The starting design was a 63-residue minibinder with two helices joined by a loop, modelled against the Thoeris protein ThsB, a TIR-like domain-containing protein.

Target sequence: MPKLRIYNLFISHSWRYSGEYNRLVNLLNNAPYFWWRNYSCPQHDPAVDPDSEVGRRTLTRELMNQIRPVHCVIVLSGLYVAYSYWIQKEIDIALSFGKPIIGVKPLGSERVPRMIQEVAREIVGWRTDSIISAIRRHSL

Starting binder: MTKEEEYFYRKANHQRAIQAKIDYLSAGNSEDSPEGIRLWSSVVKTLKAKWKAEAEMKAYEAQ

Co-folded model of the target and the binder:
């Protein structure tokens, strides 16, 4: 009997790069015998300016609230996603809460930023079984 | 020091390194500055020490 569990996940992404995020969400939703809850959905006011000081503090607080309850953080390793201010902020928050980080390479991508290499428990390619197994192996 | 005490010592060191980086950037400083780079290196080094201590604690508990 497989162990029945719901995985609370935060998928790290630049909010400007939703295409890779949506592909991963679809992959996870279609995975057999895998139940998860998505903590990645922003709840901020659309009028918040992410480049302003007030906006950055507001979005940082929201990220902390999203990441605090998760079992694991997934970082999509795209070239500019990995070097963005918000990806670094998400990683810092994940580490501050002791959350395990799994790096996932998007389909067709071979590059993994050094920052992700340094802090990920595991880095996997774009395969359902690899991603799901890493999540089960490392989740709190 | 026991394996468990070593783990919690390394965990605390890592938490301090993370907080130092967060405080530096929160003051408006650049992560690309020499100090920002040093702080990130400290986060990585302390994380690896925490992981090593965790693995050793778990191996001892499994005996």
């Amino acid at each position: 009997m497989p162990k029945l569990r719901i995985y609370n996940l935060f998928i790290s992404h630049s909010w400007r790069y939703s295409g890779e995020y949506n592909r991963l969400v679809n992959l996870l939703n279609n995975a057999p015998y895998f139940w998860w809850r998505n903590y990645s959905c922003p709840q901020h006011d659309p009028a918040v300016d992410p480049d302003s000081e007030v906006g950055r503090r507001t979005l940082t607080r929201e990220l902390m609230n999203q990441i605090r309850p998760v079992h694991c953080v997934i970082v999509l390793s795209g070239l500019y996603v990995a070097y963005s201010y918000w990806i670094q902020k998400e990683i810092d928050i994940a580490l501050s809460f002791g959350k395990p980080i799994i790096g996932v390479k998007p389909l067709g991508s071979e590059r993994v930023p050094r920052m992700i290499q340094e802090v990920a428990r595991e880095i996997v390619g774009w395969r359902t079984d690899s991603i799901i197994s890493a999540i089960r192996r490392h989740s709190l | 020091m026991t394996k468990e005490e070593e783990y919690f010592y390394r965990k605390a060191n890592h938490q301090r390194a993370i907080q130092a980086k967060i405080d530096y950037l929160s003051a408006g400083n650049s992560e690309d500055s020499p100090e920002g780079i040093r702080l990130w290196s400290s986060v990585v080094k302390t994380l690896k020490a925490k992981w090593k201590a965790e693995a050793e604690m778990k191996a001892y508990e499994a005996q």

On the binder's first helix, Q15 hydrogen-bonded to the backbone of target S96, I18 rested against target L95 and S96, and K21 formed a salt bridge with target D92. On the second, W40, V44, L47 and W51 together covered target M115, E118, V119 and R121. Binder W40 also hydrogen-bonded to target E118, and binder E54 paired with target R121.

All structures here were predicted, and every verdict on binding was computed from them rather than measured.

## Candidate 1: E31->Q

Binder E31, in the loop, only grazed target Q88. With glutamine there, predicted affinity increased greatly, and this became the running best. Q31 settled against Q88, while binder I22 reached target D92 and binder S26 hydrogen-bonded to target K89. Shedding the negative charge may have let the loop sit closer.

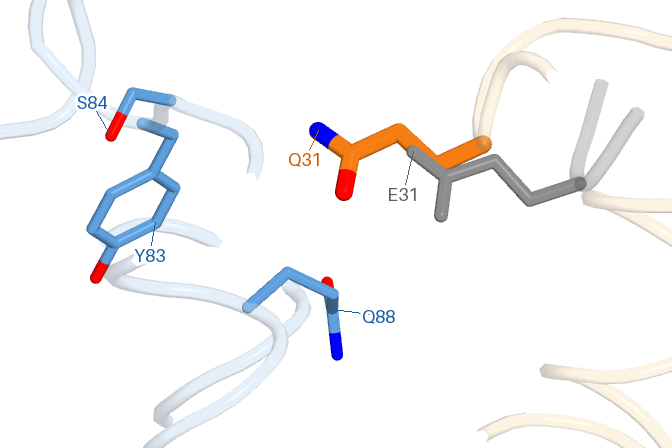
Binder E31->Q near target Y83, S84 and Q88, with the old side chain gray, the new one orange and target residues blue. Only one of the repeated predictions is pictured each time, with dashes for its possible hydrogen bonds; only those that persist from model to model count as bonds in the text.

## Candidate 2: K21->W

Tryptophan replaced the binder lysine that paired with target D92. The swap was expected to hurt. W21 hydrogen-bonded to D92, but binder S26, Q31 and K48 lost their links to target K89, Q88 and the E118 backbone, respectively. A neutral hydrogen bond was probably a poor substitute for a charge pair.

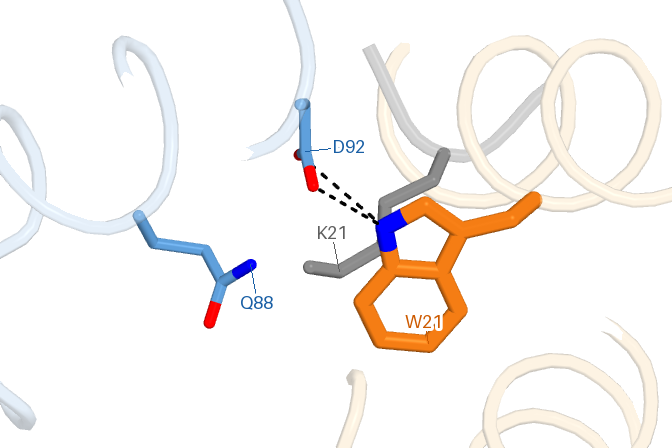
Binder K21->W beside target Q88 and D92.

## Candidate 3: V44->Q

On the second helix, binder V44 leaned against target E118. Predicted affinity decreased sharply with glutamine. Q44 still touched E118, but binder W40 and K48 lost their hydrogen bonds to that residue, and W40 left target L95. The longer, polar side chain may have disturbed its neighbours.

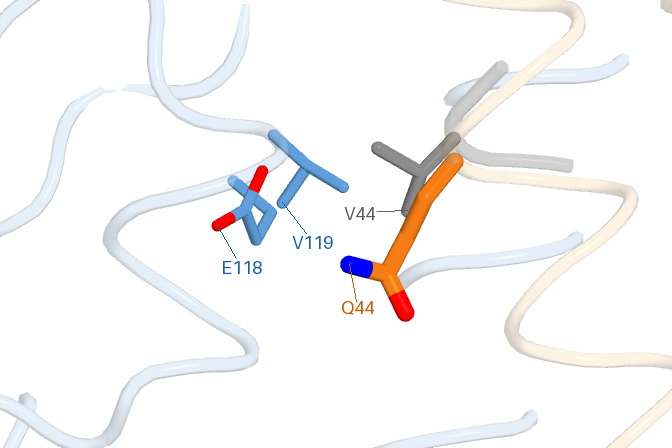
Binder V44->Q with target E118 and V119.

## Candidate 4: I18->F

In the running best, binder I18 lay against target D92, L95 and S96. Phenylalanine was predicted to destabilize the complex substantially. The ring reached target M64 and I93 but left L95, and binder I22, V44 and L47 each lost contact with a partner. Fitting the larger group likely shifted both helices.

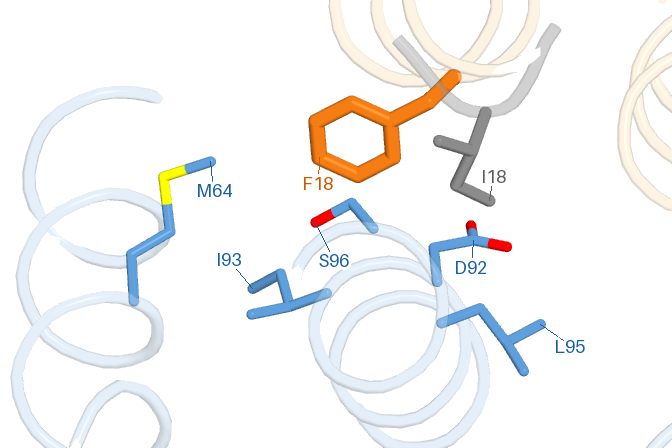
Binder I18->F among target M64, D92, I93, L95 and S96.

## Candidate 5: K21->L

This swap put leucine where binder K21 had formed its salt bridge with target D92. A large decrease in predicted affinity followed. The binder could not be placed reliably, plausibly because leucine offered the acidic D92 neither a charge nor a hydrogen bond.

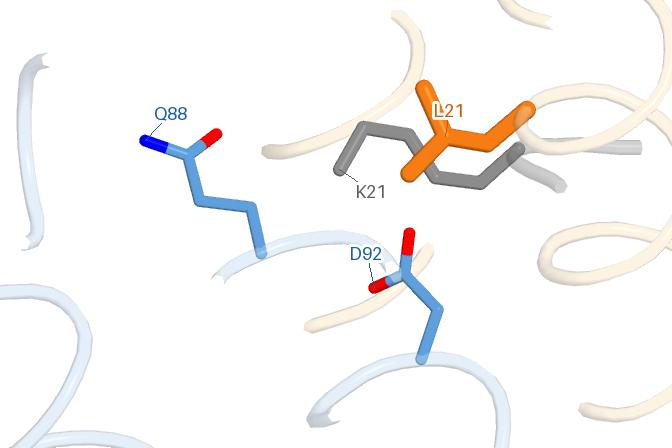
Binder K21->L near target Q88 and D92.

## Candidate 6: G28->Y

Binder G28, in the loop, made only marginal contact with target R56. Tyrosine was expected to hurt badly. No dependable arrangement emerged, so contacts could not explain the result. Glycine allows backbone angles that other residues resist, and the turn may have needed that freedom.

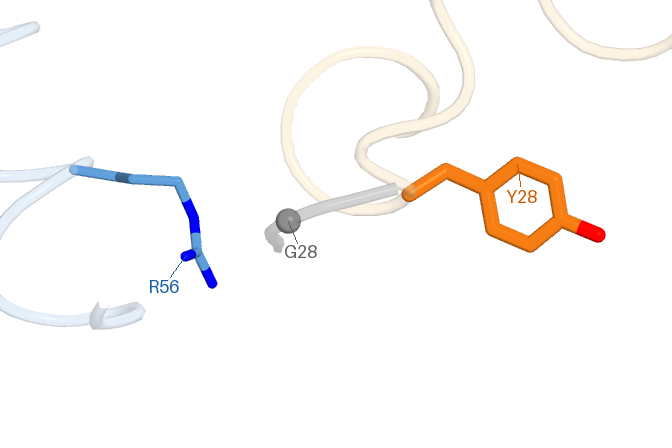
Binder G28->Y near target R56, with the variant laid onto the earlier design's pose.

## Candidate 7: I18->E

Glutamate took the place of binder I18 against target D92, L95 and S96. Predicted affinity decreased steeply, and the binder's position became uncertain. The swap probably sacrificed nonpolar contact with L95 while setting a negative charge beside D92.

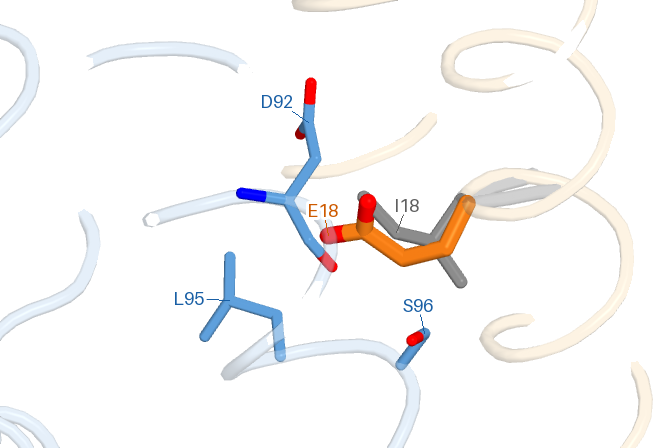
Binder I18->E with target D92, L95 and S96.

## Candidate 8: L47->F

Binder L47, on the second helix, touched target L95 and V119. The larger phenylalanine was predicted to be strongly destabilizing. It kept both partners, and binder K21 and W40 even gained contacts. However, binder K48, W51 and E54 lost their links to target E118, V119 and R121, respectively, suggesting that the ring wedged that stretch of helix away.

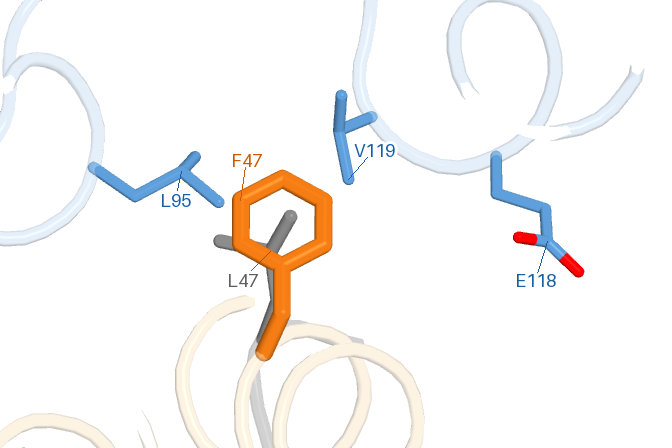
Binder L47->F beside target L95, E118 and V119.

## Candidate 9: A27->I

At the end of the first helix, binder A27 hydrogen-bonded through its backbone to target R56. Isoleucine decreased predicted affinity by a wide margin and left no trustworthy model of the complex. Although the bond needed no particular side chain, a bulky, branched one may have prevented a close approach.

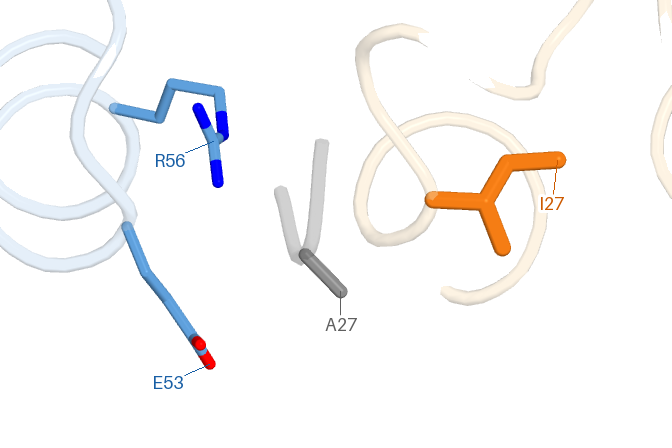
Binder A27->I near target E53 and R56, with the variant laid onto the earlier design's pose.

## Candidate 10: I18->L

Binder I18, lying against target D92, L95 and S96, was swapped for its isomer leucine. Predicted affinity was about unchanged, and the running best kept isoleucine. L18 retained L95 and S96 but not D92, and binder S26 lost its bond to target K89. Similar size and nonpolar character apparently sufficed.

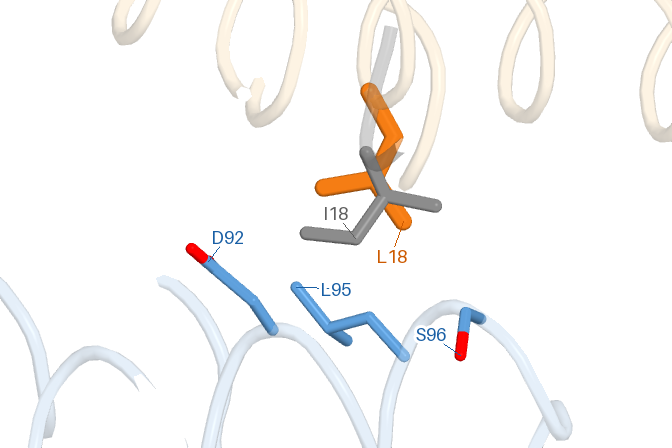
Binder I18->L with target D92, L95 and S96.

## Candidate 11: Q31->L

Leucine replaced binder Q31, which rested on target Q88. This swap was expected to help and was carried into the running best. L31 touched target Y85 as well as Q88, and binder D23 formed a salt bridge with target R57. Binder K21 pressed against target D92 and binder W40 traded target L95 for I91, though binder E54 lost target R121. A nonpolar side chain likely suited the surface beside the Y85 ring.

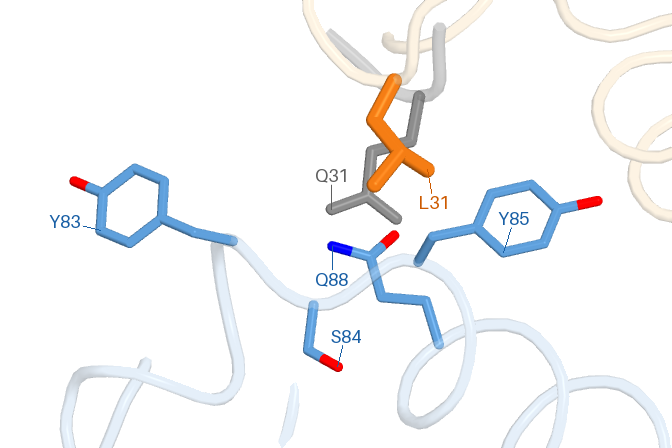
Binder Q31->L near target Y83, S84, Y85 and Q88.

## Candidate 12: K21->I

Binder K21 now lay along target D92 as well as pairing with its charge. Isoleucine was predicted to destabilize the complex severely. No convincing placement remained, consistent with nonpolar contact being unable to replace the salt bridge.

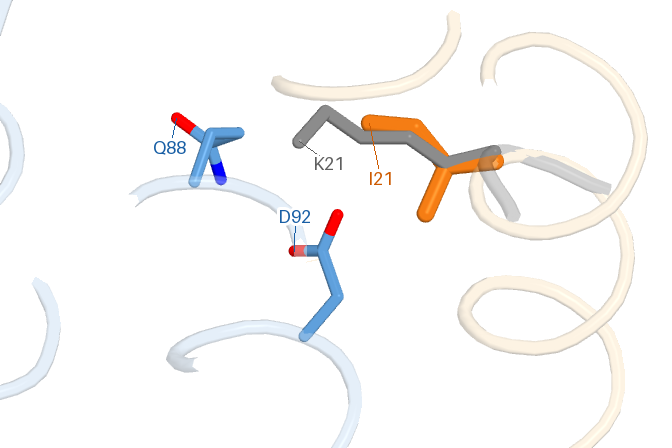
Binder K21->I beside target Q88 and D92.

## Candidate 13: S26->D

Late in the first helix, binder S26 touched target R57 and hydrogen-bonded to target K89 and, through its backbone, to target R56. Aspartate increased predicted affinity, giving a new running best. D26 kept the R56 and R57 contacts, added a hydrogen bond to target T60 and formed a salt bridge with K89. Its negative charge probably complemented this basic patch.

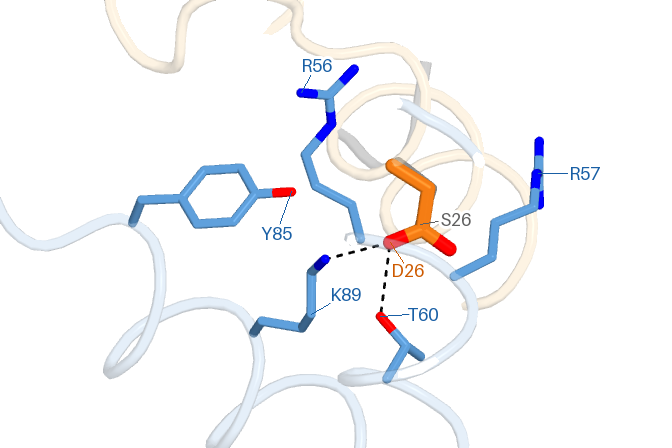
Binder S26->D among target R56, R57, T60, Y85 and K89.

## Candidate 14: L25->W

Binder L25, on the first helix, sat against target Y85 and K89, with a backbone hydrogen bond to Y85. Tryptophan made little predicted difference and was not kept. W25 reached target Q88 but lost that bond. The second helix gained links to target E118, A120 and R121, while binder D26 lost target R56 and R57 and binder Q15 eased off target S96. Gains and losses seemed to cancel.

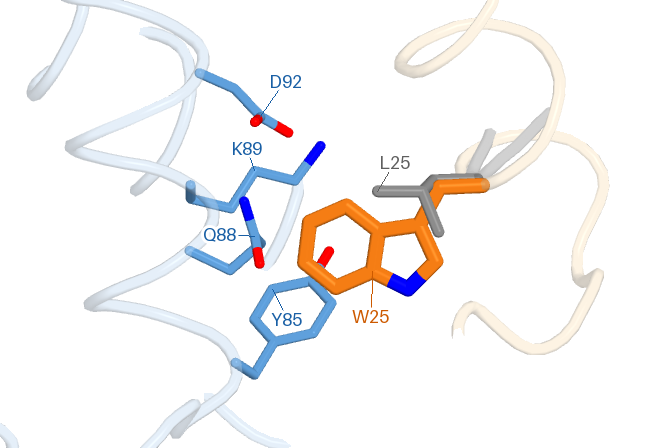
Binder L25->W near target Y85, Q88, K89 and D92, with the old binder laid onto the new pose.

## Candidate 15: I18->K

Lysine replaced binder I18 at its contact with target D92, L95 and S96. The swap was expected to hurt greatly, and the binder had no well-defined position. Even with D92 nearby, a positive charge apparently could not stand in for a compact nonpolar group.

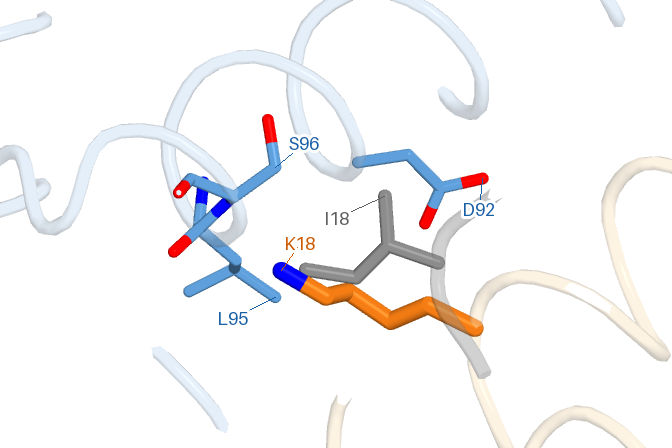
Binder I18->K with target D92, L95 and S96.

## Candidate 16: L31->M

In the running best, binder L31 touched target Q88. Predicted affinity held roughly steady with methionine, so leucine stayed. M31 spread across target S84, Y85 and Q88, but the cost of ordering a more flexible side chain may have offset its reach.

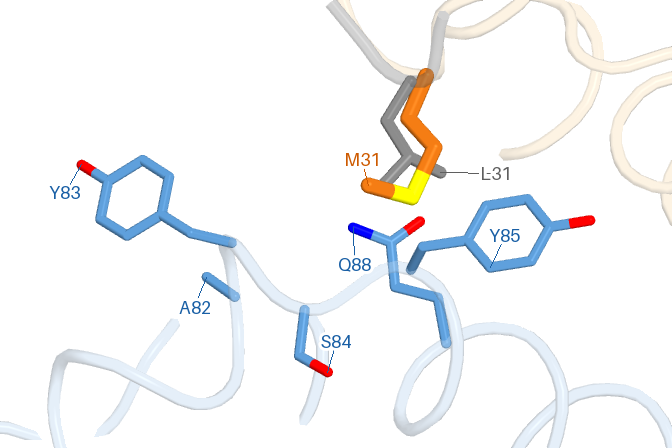
Binder L31->M near target A82, Y83, S84, Y85 and Q88.

## Candidate 17: D26->F

Binder D26 engaged target R56, R57, T60 and K89. With phenylalanine, predicted affinity decreased drastically, and the complex could not be modelled with confidence. The ring could supply neither the salt bridge nor the side-chain hydrogen bond, and probably crowded this polar site.

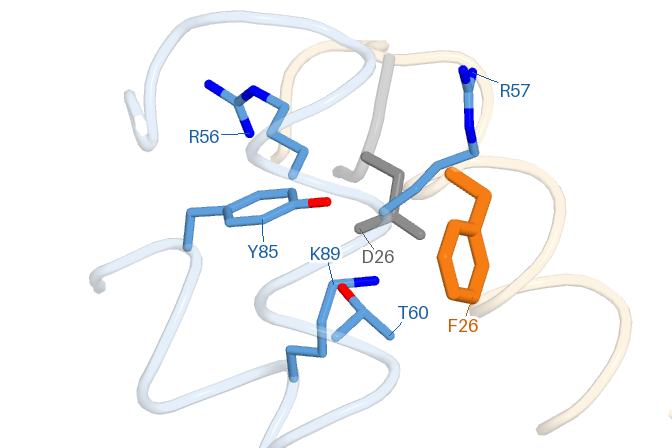
Binder D26->F among target R56, R57, T60, Y85 and K89.

## Candidate 18: L47->S

Serine replaced binder L47, which spanned target L95 and V119. Marked destabilization was predicted, with the binder's placement left in doubt. A small, polar side chain likely left this hydrophobic patch uncovered.

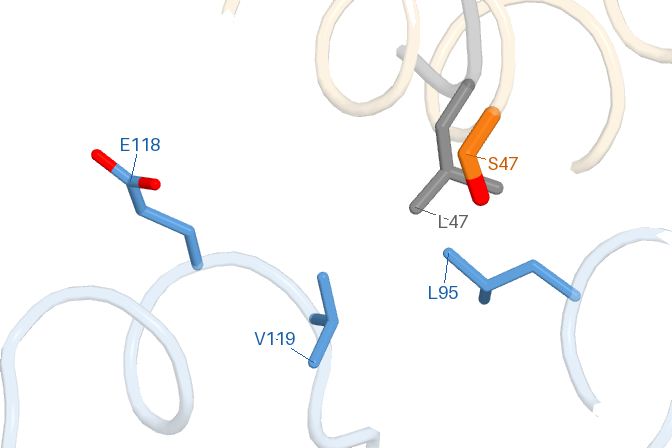
Binder L47->S beside target L95, E118 and V119.

## Candidate 19: K21->F

Binder K21, the charge partner of target D92, was swapped for phenylalanine. This was expected to hurt severely, and no reliable bound arrangement emerged. As with the other swaps here, loss of the positive charge was the simplest explanation.

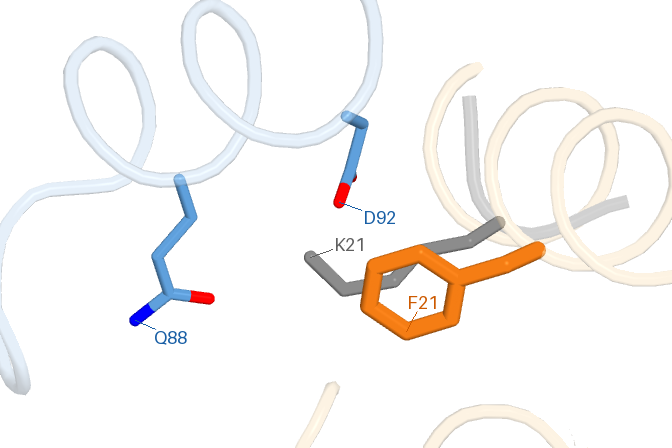
Binder K21->F near target Q88 and D92.

## The overall best

Candidate 13 ranked best, differing from the start by S26->D and E31->L, the latter by way of glutamine. Its predicted affinity was far higher than the starting design's, and its interface was modelled with confidence.

Final binder: MTKEEEYFYRKANHQRAIQAKIDYLDAGNSLDSPEGIRLWSSVVKTLKAKWKAEAEMKAYEAQ

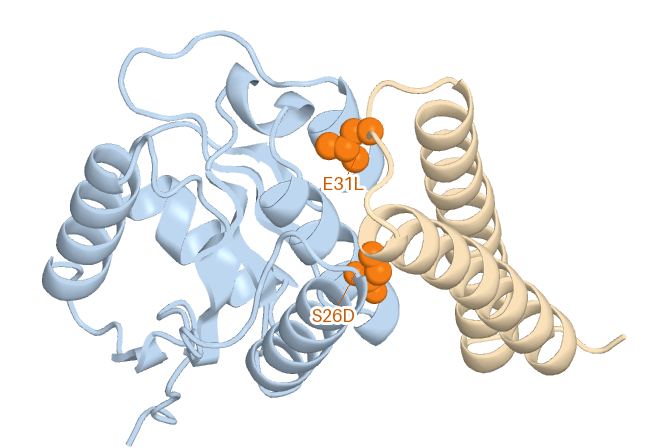
The whole final complex, with the target pale blue, the binder pale orange and side chains that differ from the start as orange spheres.

## What this target wants

The predictions favored two charge pairs on the first helix: binder K21 with target D92, and binder D26 with target K89, beside target R56 and R57. Every aliphatic or aromatic replacement tried at either position decreased predicted affinity. At binder position 31, facing target Q88, they favored an uncharged side chain, with leucine and methionine ahead of glutamine, and glutamate far behind.

Nonpolar contacts depended on fit. Against target L95 and S96, the predictions favored isoleucine or leucine at binder position 18, over a ring or either charge. Against target L95 and V119, leucine at binder position 47 outranked both phenylalanine and serine, and at binder position 44 valine outranked glutamine. Binder position 25 accepted leucine or tryptophan. Binder Q15, I22, W40 and W51 also carried the modelled interface but were never varied.

Overall, the predictions favored matching the target's charges, covering its nonpolar patches with medium-sized aliphatic side chains, and avoiding added bulk at binder A27 and G28, where the chain turned past target R56.